The target is the cell shape determination protein CcmA, from unclassified Euryarchaeota.

Target sequence: MKPHRDDIKLINDEFIIEQKSTIYYGILSPKNLYIKRGCTINGDVICEKKVYIENDNIIHGDVLSQGSSVVCSGTRIEGCLVSGVSIKVFDNVFVEGDILADGDISIGSVTAKRIEAMGDITITGEIKTKNIKAGGRIVSK

Starting nanobody, numbered sequentially along the chain: QVQLVESGGGLVQAGGSLRLSCAASGFTVSSHRMAWYRQAPGKEREWVAAILAVGDYIKYADSVKGRFTISRDNAKNTVYLQMNSLKPEDTAVYYCYVYLGESYWGQGTQVTVSA

Structure prediction before any mutation:
Amino acid sequence: MKPHRDDIKLINDEFIIEQKSTIYYGILSPKNLYIKRGCTINGDVICEKKVYIENDNIIHGDVLSQGSSVVCSGTRIEGCLVSGVSIKVFDNVFVEGDILADGDISIGSVTAKRIEAMGDITITGEIKTKNIKAGGRIVSK
Amino acid sequence: QVQLVESGGGLVQAGGSLRLSCAASGFTVSSHRMAWYRQAPGKEREWVAAILAVGDYIKYADSVKGRFTISRDNAKNTVYLQMNSLKPEDTAVYYCYVYLGESYWGQGTQVTVSA
Repeated sequence: MKPHRDDIKLINDEFIIEQKSTIYYGILSPKNLYIKRGCTINGDVICEKKVYIENDNIIHGDVLSQGSSVVCSGTRIEGCLVSGVSIKVFDNVFVEGDILADGDISIGSVTAKRIEAMGDITITGEIKTKNIKAGGRIVSK
Repeated sequence: QVQLVESGGGLVQAGGSLRLSCAASGFTVSSHRMAWYRQAPGKEREWVAAILAVGDYIKYADSVKGRFTISRDNAKNTVYLQMNSLKPEDTAVYYCYVYLGESYWGQGTQVTVSA
């Protein structure tokens, strides 16, 4: 990872992308990564650990985490959202590609091409997808 | 006790091929996302490739796309990295990686590509 001086901070052994930042390349993070509200990331986000993406971000690529991912409302991902553990997606999230997790997926209202988990999928909002598949249970509330 | 053991590294001339293996124990590779990383002397660790347990998702770093292939053999609980068209800049220690609530790394296997 190659942080921009003012837009990226290291706090408590976690990288933080400051709100309303524009990152002109992808991010490769060896630590937990927090992307604050309203950023534009012009590449892939690849993280060795956990990724937390606050509201209203635009990511022009994939989000790929080895750990769990959380994606808050209003965020647009123009690739796939992929986790080696679990994924939590809030309401009004757009993923142009697939949402894939090796563990569980919990989603509010989301658009995605395919949603697939090895574990359970819990749905609490309206989803728009061509395919949904779980290794465990699919539960709609 | 999670353990990852890499093998298959060595010295090869540019344009050659090597296949790295990562034998896993303490968990099943079929159920988890696995990745390869590499680190050249004096450089930061670099992500190389990942393979997800679910779906058919595979992703490569741009620097190796089209030359390297990640795969797994679930019966052997092993992940592979087939490296073709090797270049001197591919010289590095290659590490297998998994995240199971915390990070686990193998000890690494050295790949040296001579001009």

Every structure and binding outcome here is a computational prediction, not a measurement.

Candidate 1, G55V+S103Q, is predicted to bind worse than its parent, the starting nanobody. In the parent, binder G55 in CDR2 only grazes target R114 and E116, and binder S103 in CDR3 grazes target K49. The mutant cannot be placed reliably, so its contacts offer no explanation.

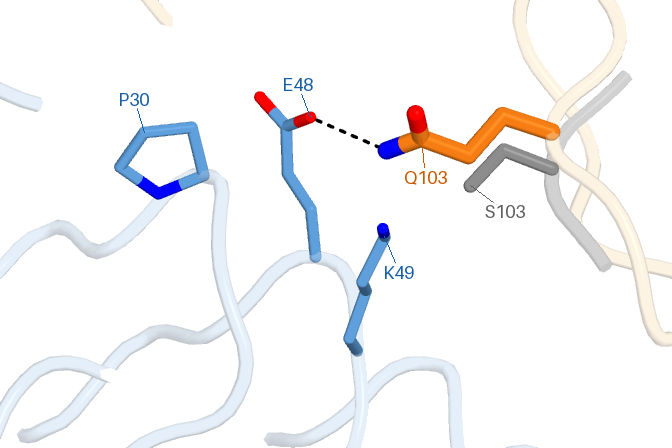
S103Q near target P30, E48 and K49, with the old side chain gray, the new one orange and target residues blue. These views use one predicted model apiece and draw its polar contacts as dashes; only those that persist from model to model count as bonds in the text.

Candidate 2, Y57E+Y99K, is expected to grip the target less firmly than the parent. Binder Y57 in CDR2 hydrogen-bonds to target D62 and covers C80, V82 and L100, while binder Y99 in CDR3 rests against target Q66, G67 and V85. The new binding mode is uncertain, but glutamate seems a poor match for a greasy patch beside an aspartate.

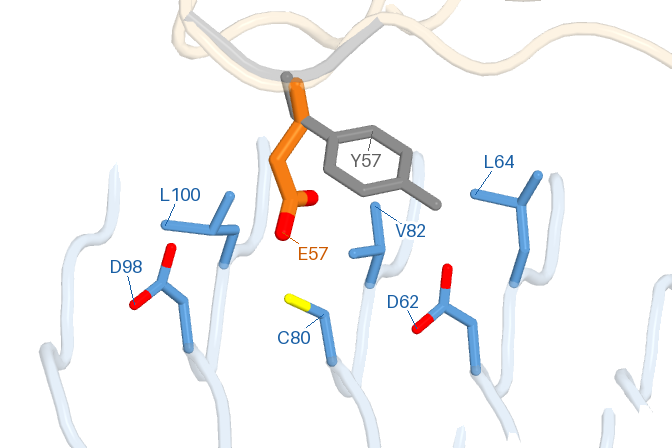
Y57E overlaid on the parent's pose, with target D62, C80, V82 and L100.

Predicted binding after V54A+G55I, candidate 3, is weaker. The parent's V54 in CDR2 nestles among target L100, A101, E116, A117 and M118, with a backbone hydrogen bond to D102. Without a trustworthy mutant pose, the effects of shrinking one side chain and enlarging its neighbor remain unclear.

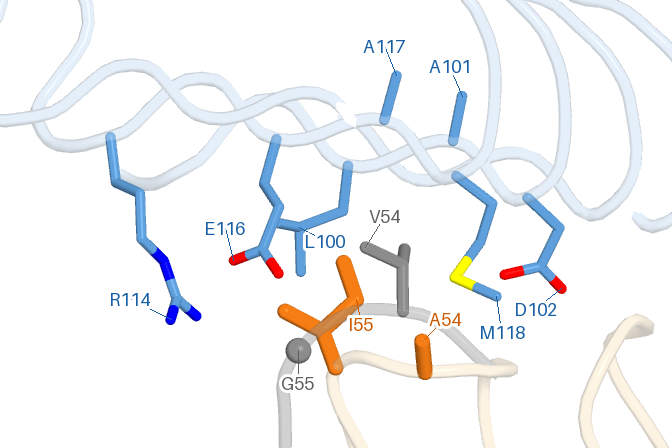
V54A+G55I overlaid on the parent's pose, with target L100, D102, R114, E116 and M118.

With A53F+G55V, candidate 4, the modelled interface is plausibly less stable. The parent's A53 in CDR2 touches target M118 and makes a backbone hydrogen bond to D102. This turn may lack room for larger residues, although the mutant's placement is too uncertain to show that.

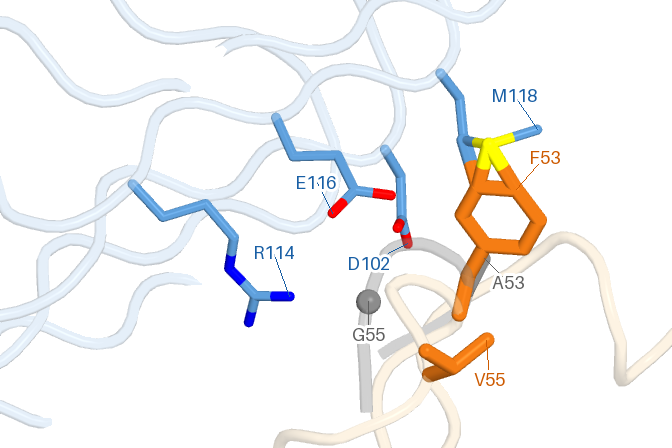
A53F+G55V beside target D102, R114, E116 and M118.

The computed verdict on candidate 5, V54L+Y99N, is worsened binding. Leucine lengthens the side chain facing target L100 and M118, while asparagine removes the ring lying against target Q66, G67 and V85. No dependable pose emerges, and either mutation could be responsible.

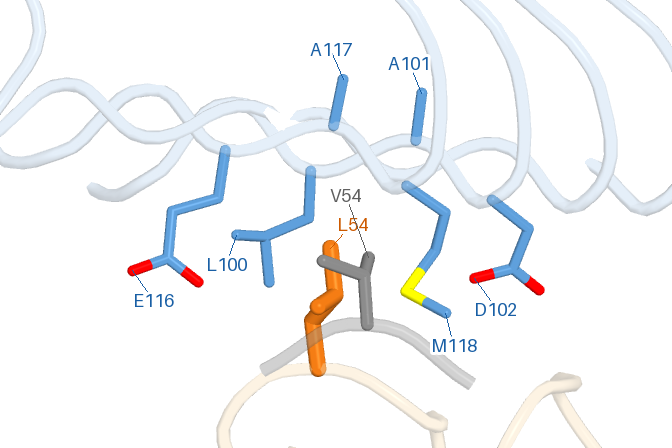
V54L among target L100, A101, D102, E116 and M118.

Candidate 6, V54A+Y99F, is predicted to bind better and becomes the parent. Binder A54 touches less of the target than valine but retains E116, M118 and the backbone hydrogen bond to D102. Binder F99 keeps the tyrosine's partners, and binder G55 gains a backbone hydrogen bond to target E116. Alanine may let the turn settle closer, but neither mutation is tested alone.

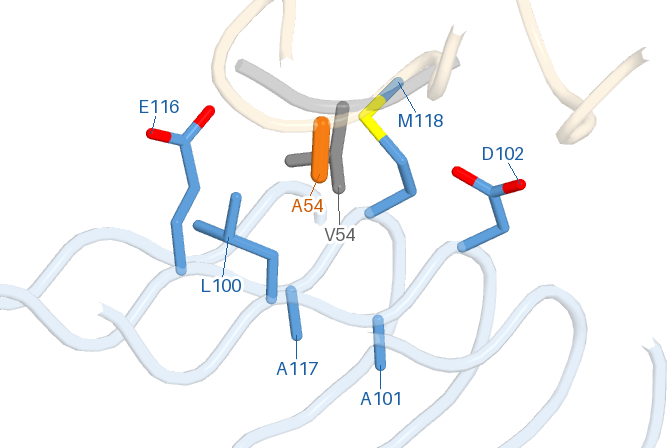
V54A with target L100, D102, E116 and M118.

Candidate 7, Y57N+F99Y, yields a binder expected to hold on far less firmly than the parent. The parent's Y57 spans target L64, C80, V82 and L100 while hydrogen-bonding to D62, a reach asparagine lacks. The mutant has no reliable pose. Since tyrosine at binder position 99 makes the same contacts in the starting design as F99 does here, Y57N is the likelier cause.

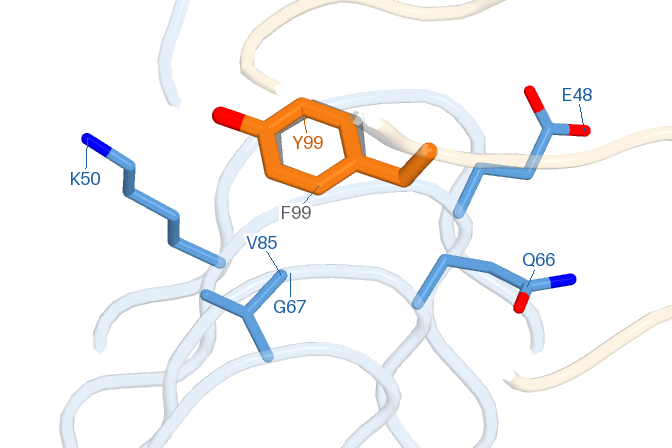
F99Y overlaid on the parent's pose, with target Q66, G67 and V85.

Computed binding after S31T+Y57G, candidate 8, is much weaker. Binder S31 in CDR1 only skims target D102, whereas Y57G strips away the ring covering the target's hydrophobic patch and the hydroxyl reaching D62. That again suggests the tyrosine matters, though the new contacts cannot be established.

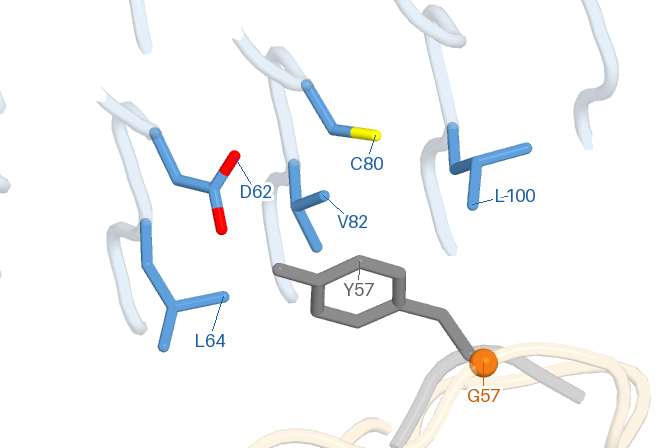
Y57G overlaid on the parent's pose, with target D62, L64, C80, V82 and L100.

After S31Y+A54Y, candidate 9, the predicted interface is plausibly far less stable. Both binder positions lie near target D102, and the parent's A54 also fits against target E116 and M118. Large rings could crowd this area, but there is no credible mutant pose to confirm it.

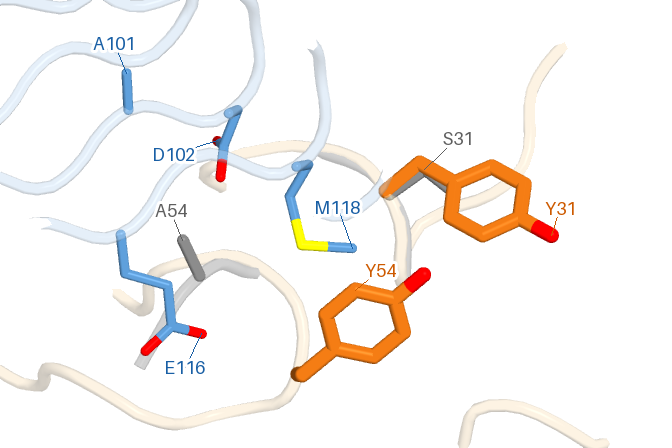
S31Y+A54Y overlaid on the parent's pose, with target A101, D102, E116 and M118.

For candidate 10, G55A+S103P, the verdict is poorer predicted binding. Binder A55 keeps the backbone hydrogen bond to target E116 and adds contact with L100. Binder P103 brushes only target K49, where serine also brushes E48, and framework Y37 of the binder loses a hydrogen bond to target Q66. Both mutations restrict the backbone, which may cost more than the added contact returns.

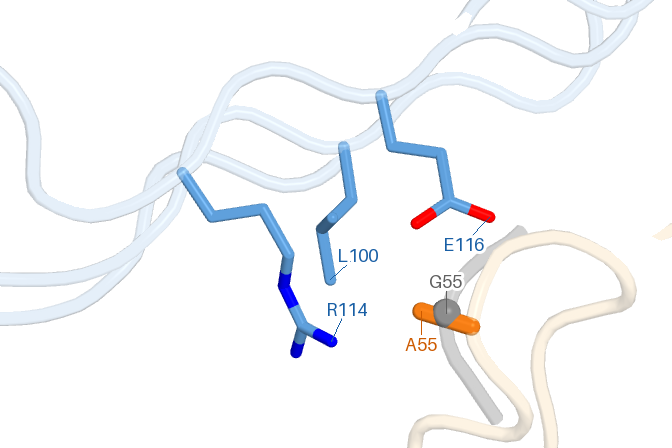
G55A beside target L100, R114 and E116.

Candidate 11, L52V+A53S, comes out worse than the parent in the prediction. In CDR2, binder L52 reaches target V82, L100 and D102, but valine reaches only V82. Binder S53 keeps alanine's contacts. Elsewhere, binder A54 picks up target L100 and A101, and binder F99 trades target V85 for K49. A hydroxyl beside the target's nonpolar M118 may be unfavorable, as may valine's branched shape.

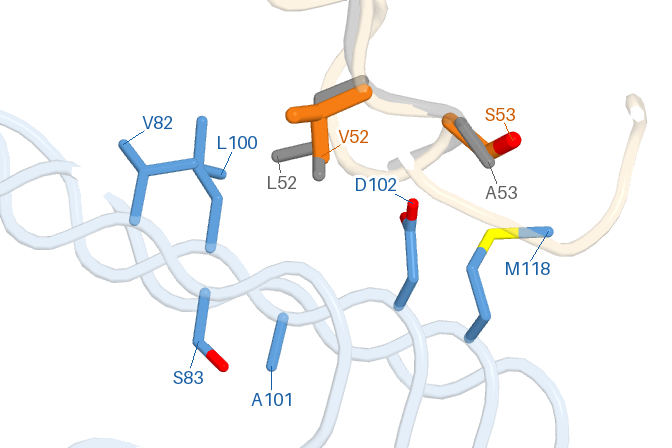
L52V+A53S with target V82, L100, D102 and M118.

Candidate 12, S31K+R33I, is modelled as gripping far more firmly and takes over as parent. Binder K31, like serine, hardly meets target D102. Binder I33 in CDR1 keeps arginine's contacts with target L64, Q66 and G84 and its backbone hydrogen bond to D102, but drops the hydrogen bond to Q66. Binder K59 gains target I46, and binder F99 shifts from target V85 to K49. A compact hydrophobe may be cheaper to bury than arginine, and lysine may complement nearby acidic residues, but the contacts alone don't explain so large a gain.

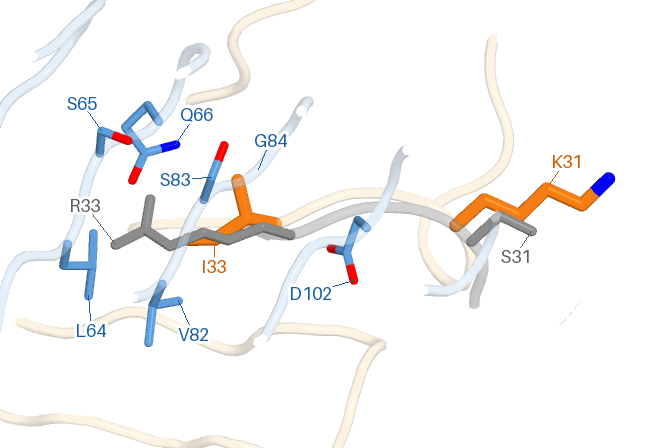
S31K+R33I with target L64, Q66, G84 and D102.

Binding after A53R+G55R, candidate 13, is predicted to be much weaker. Binder R53 forms a salt bridge with target E116, but binder positions 53 and 54 lose their backbone hydrogen bonds to target D102. Binder R55 gives up glycine's bond to target E116 and finds no lasting partner, while binder D56 ends up near that like-charged glutamate. The salt bridge apparently cannot compensate for the disrupted turn.

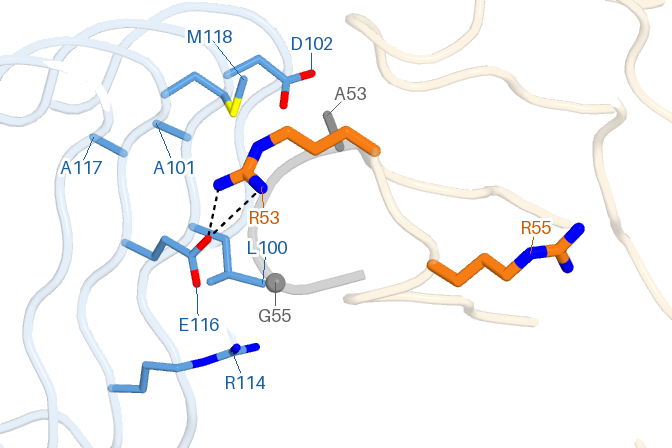
A53R+G55R near target D102, R114, E116 and M118.

With L52A+F99Y, candidate 14, the computed interface is plausibly far more stable, and both mutations carry forward. Binder A52 retains only glancing contact with target V82 and D102, and binder Y99 meets target K49, Q66 and G67 just as phenylalanine does. Binder I33 gains a backbone hydrogen bond to target Q66 and contact with S83, while it and binder K59 leave target L64. Removing bulk may let neighboring residues seat better. Valine in candidate 11 may not remove enough, though the paired mutations leave this open.

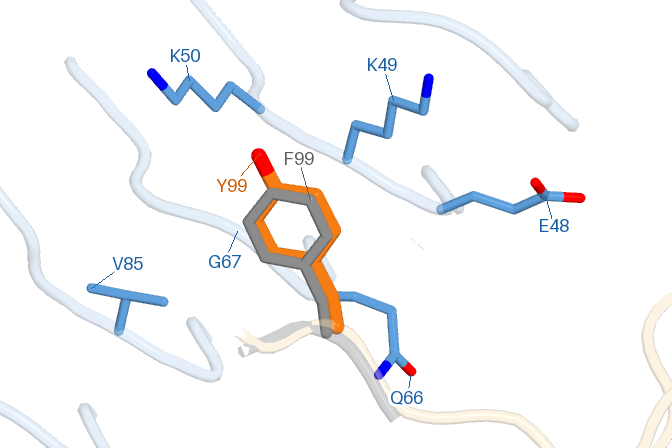
F99Y beside target K49, Q66, G67 and V85.

The predicted verdict on K31T+Y99S, candidate 15, is that binding worsens. Binder T31 stays at the fringe of target D102, as lysine does. Binder S99 keeps target Q66 but loses K49 and G67, and binder I33 loses its backbone hydrogen bond to target Q66. The missing ring is a reasonable explanation, although the lost charge could contribute.

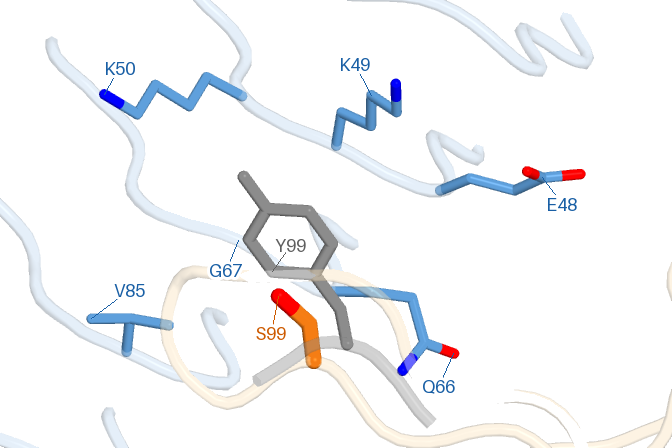
Y99S with target K49, Q66 and G67.

Candidate 16, Y97W+S103G, is computed to bind far worse than the parent. In CDR3, binder W97 still lies against target E48 and Q66 but lacks tyrosine's hydrogen bond to the E48 backbone. Binder G103 loses serine's light touch on target K49. The binder's I33 also loses its backbone bond to target Q66, and its K59 and W105 lose target I46 and E48 respectively. The larger ring may be nudging the whole interface out of position.

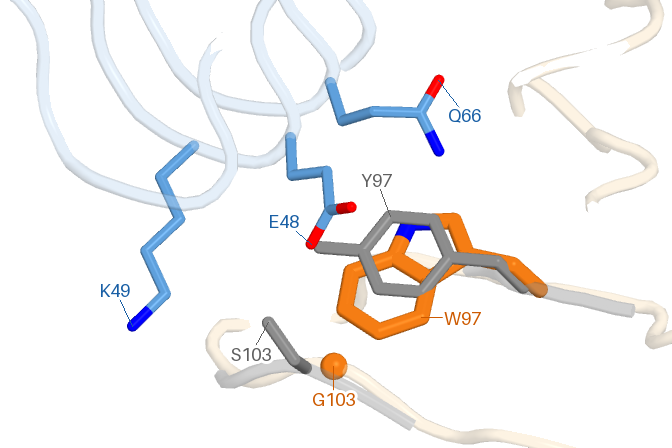
Y97W+S103G beside target E48, K49 and Q66.

The best predicted design overall is candidate 14, far ahead of the start. It carries S31K+R33I+L52A+V54A, with binder position 99 back at tyrosine.

Final sequence: QVQLVESGGGLVQAGGSLRLSCAASGFTVSKHIMAWYRQAPGKEREWVAAIAAAGDYIKYADSVKGRFTISRDNAKNTVYLQMNSLKPEDTAVYYCYVYLGESYWGQGTQVTVSA

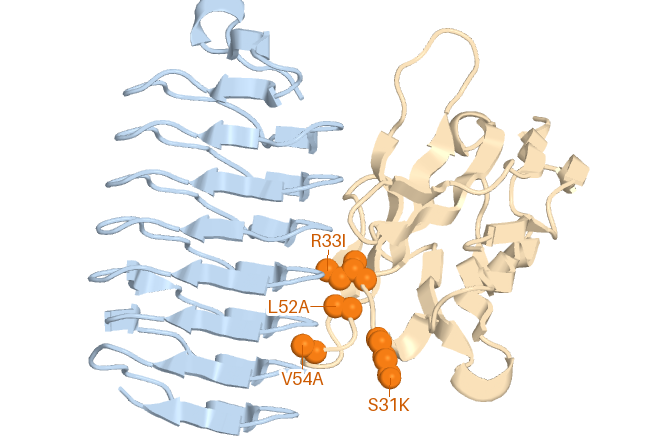
The whole final complex, with the target pale blue, the binder pale orange and side chains that differ from the start as orange spheres.

Against this target, the predictions favor small residues in the binder's CDR2 turn: alanine at 52, 53 and 54 and glycine at 55, with positions 53 to 55 making backbone hydrogen bonds to target D102, R114 and E116. They also favor isoleucine at binder position 33, against target Q66, S83 and G84, together with lysine at binder position 31, though their contributions are not separated.

Aromatic residues carry much of the remaining modelled interface. Keep binder Y57 over target C80, V82 and L100 with its hydrogen bond to D62, binder Y97 for the target's E48 backbone, and tyrosine or phenylalanine at binder position 99. Binder K59 forms salt bridges with target D44 and D62. In the binder's framework, R45 pairs with target E48, Y37 and W105 lie against that same glutamate, and W47 covers target L28 and I46. Neither that lysine nor these framework residues are varied, so their roles rest on contacts alone.

The predictions disfavor candidates that add bulk at binder positions 53 to 55, remove the ring at 57 or 99, or combine tryptophan at 97 with glycine at 103. They also caution against gaining a salt bridge at the expense of backbone hydrogen bonds. All mutations come in pairs, so each single-position preference remains an inference.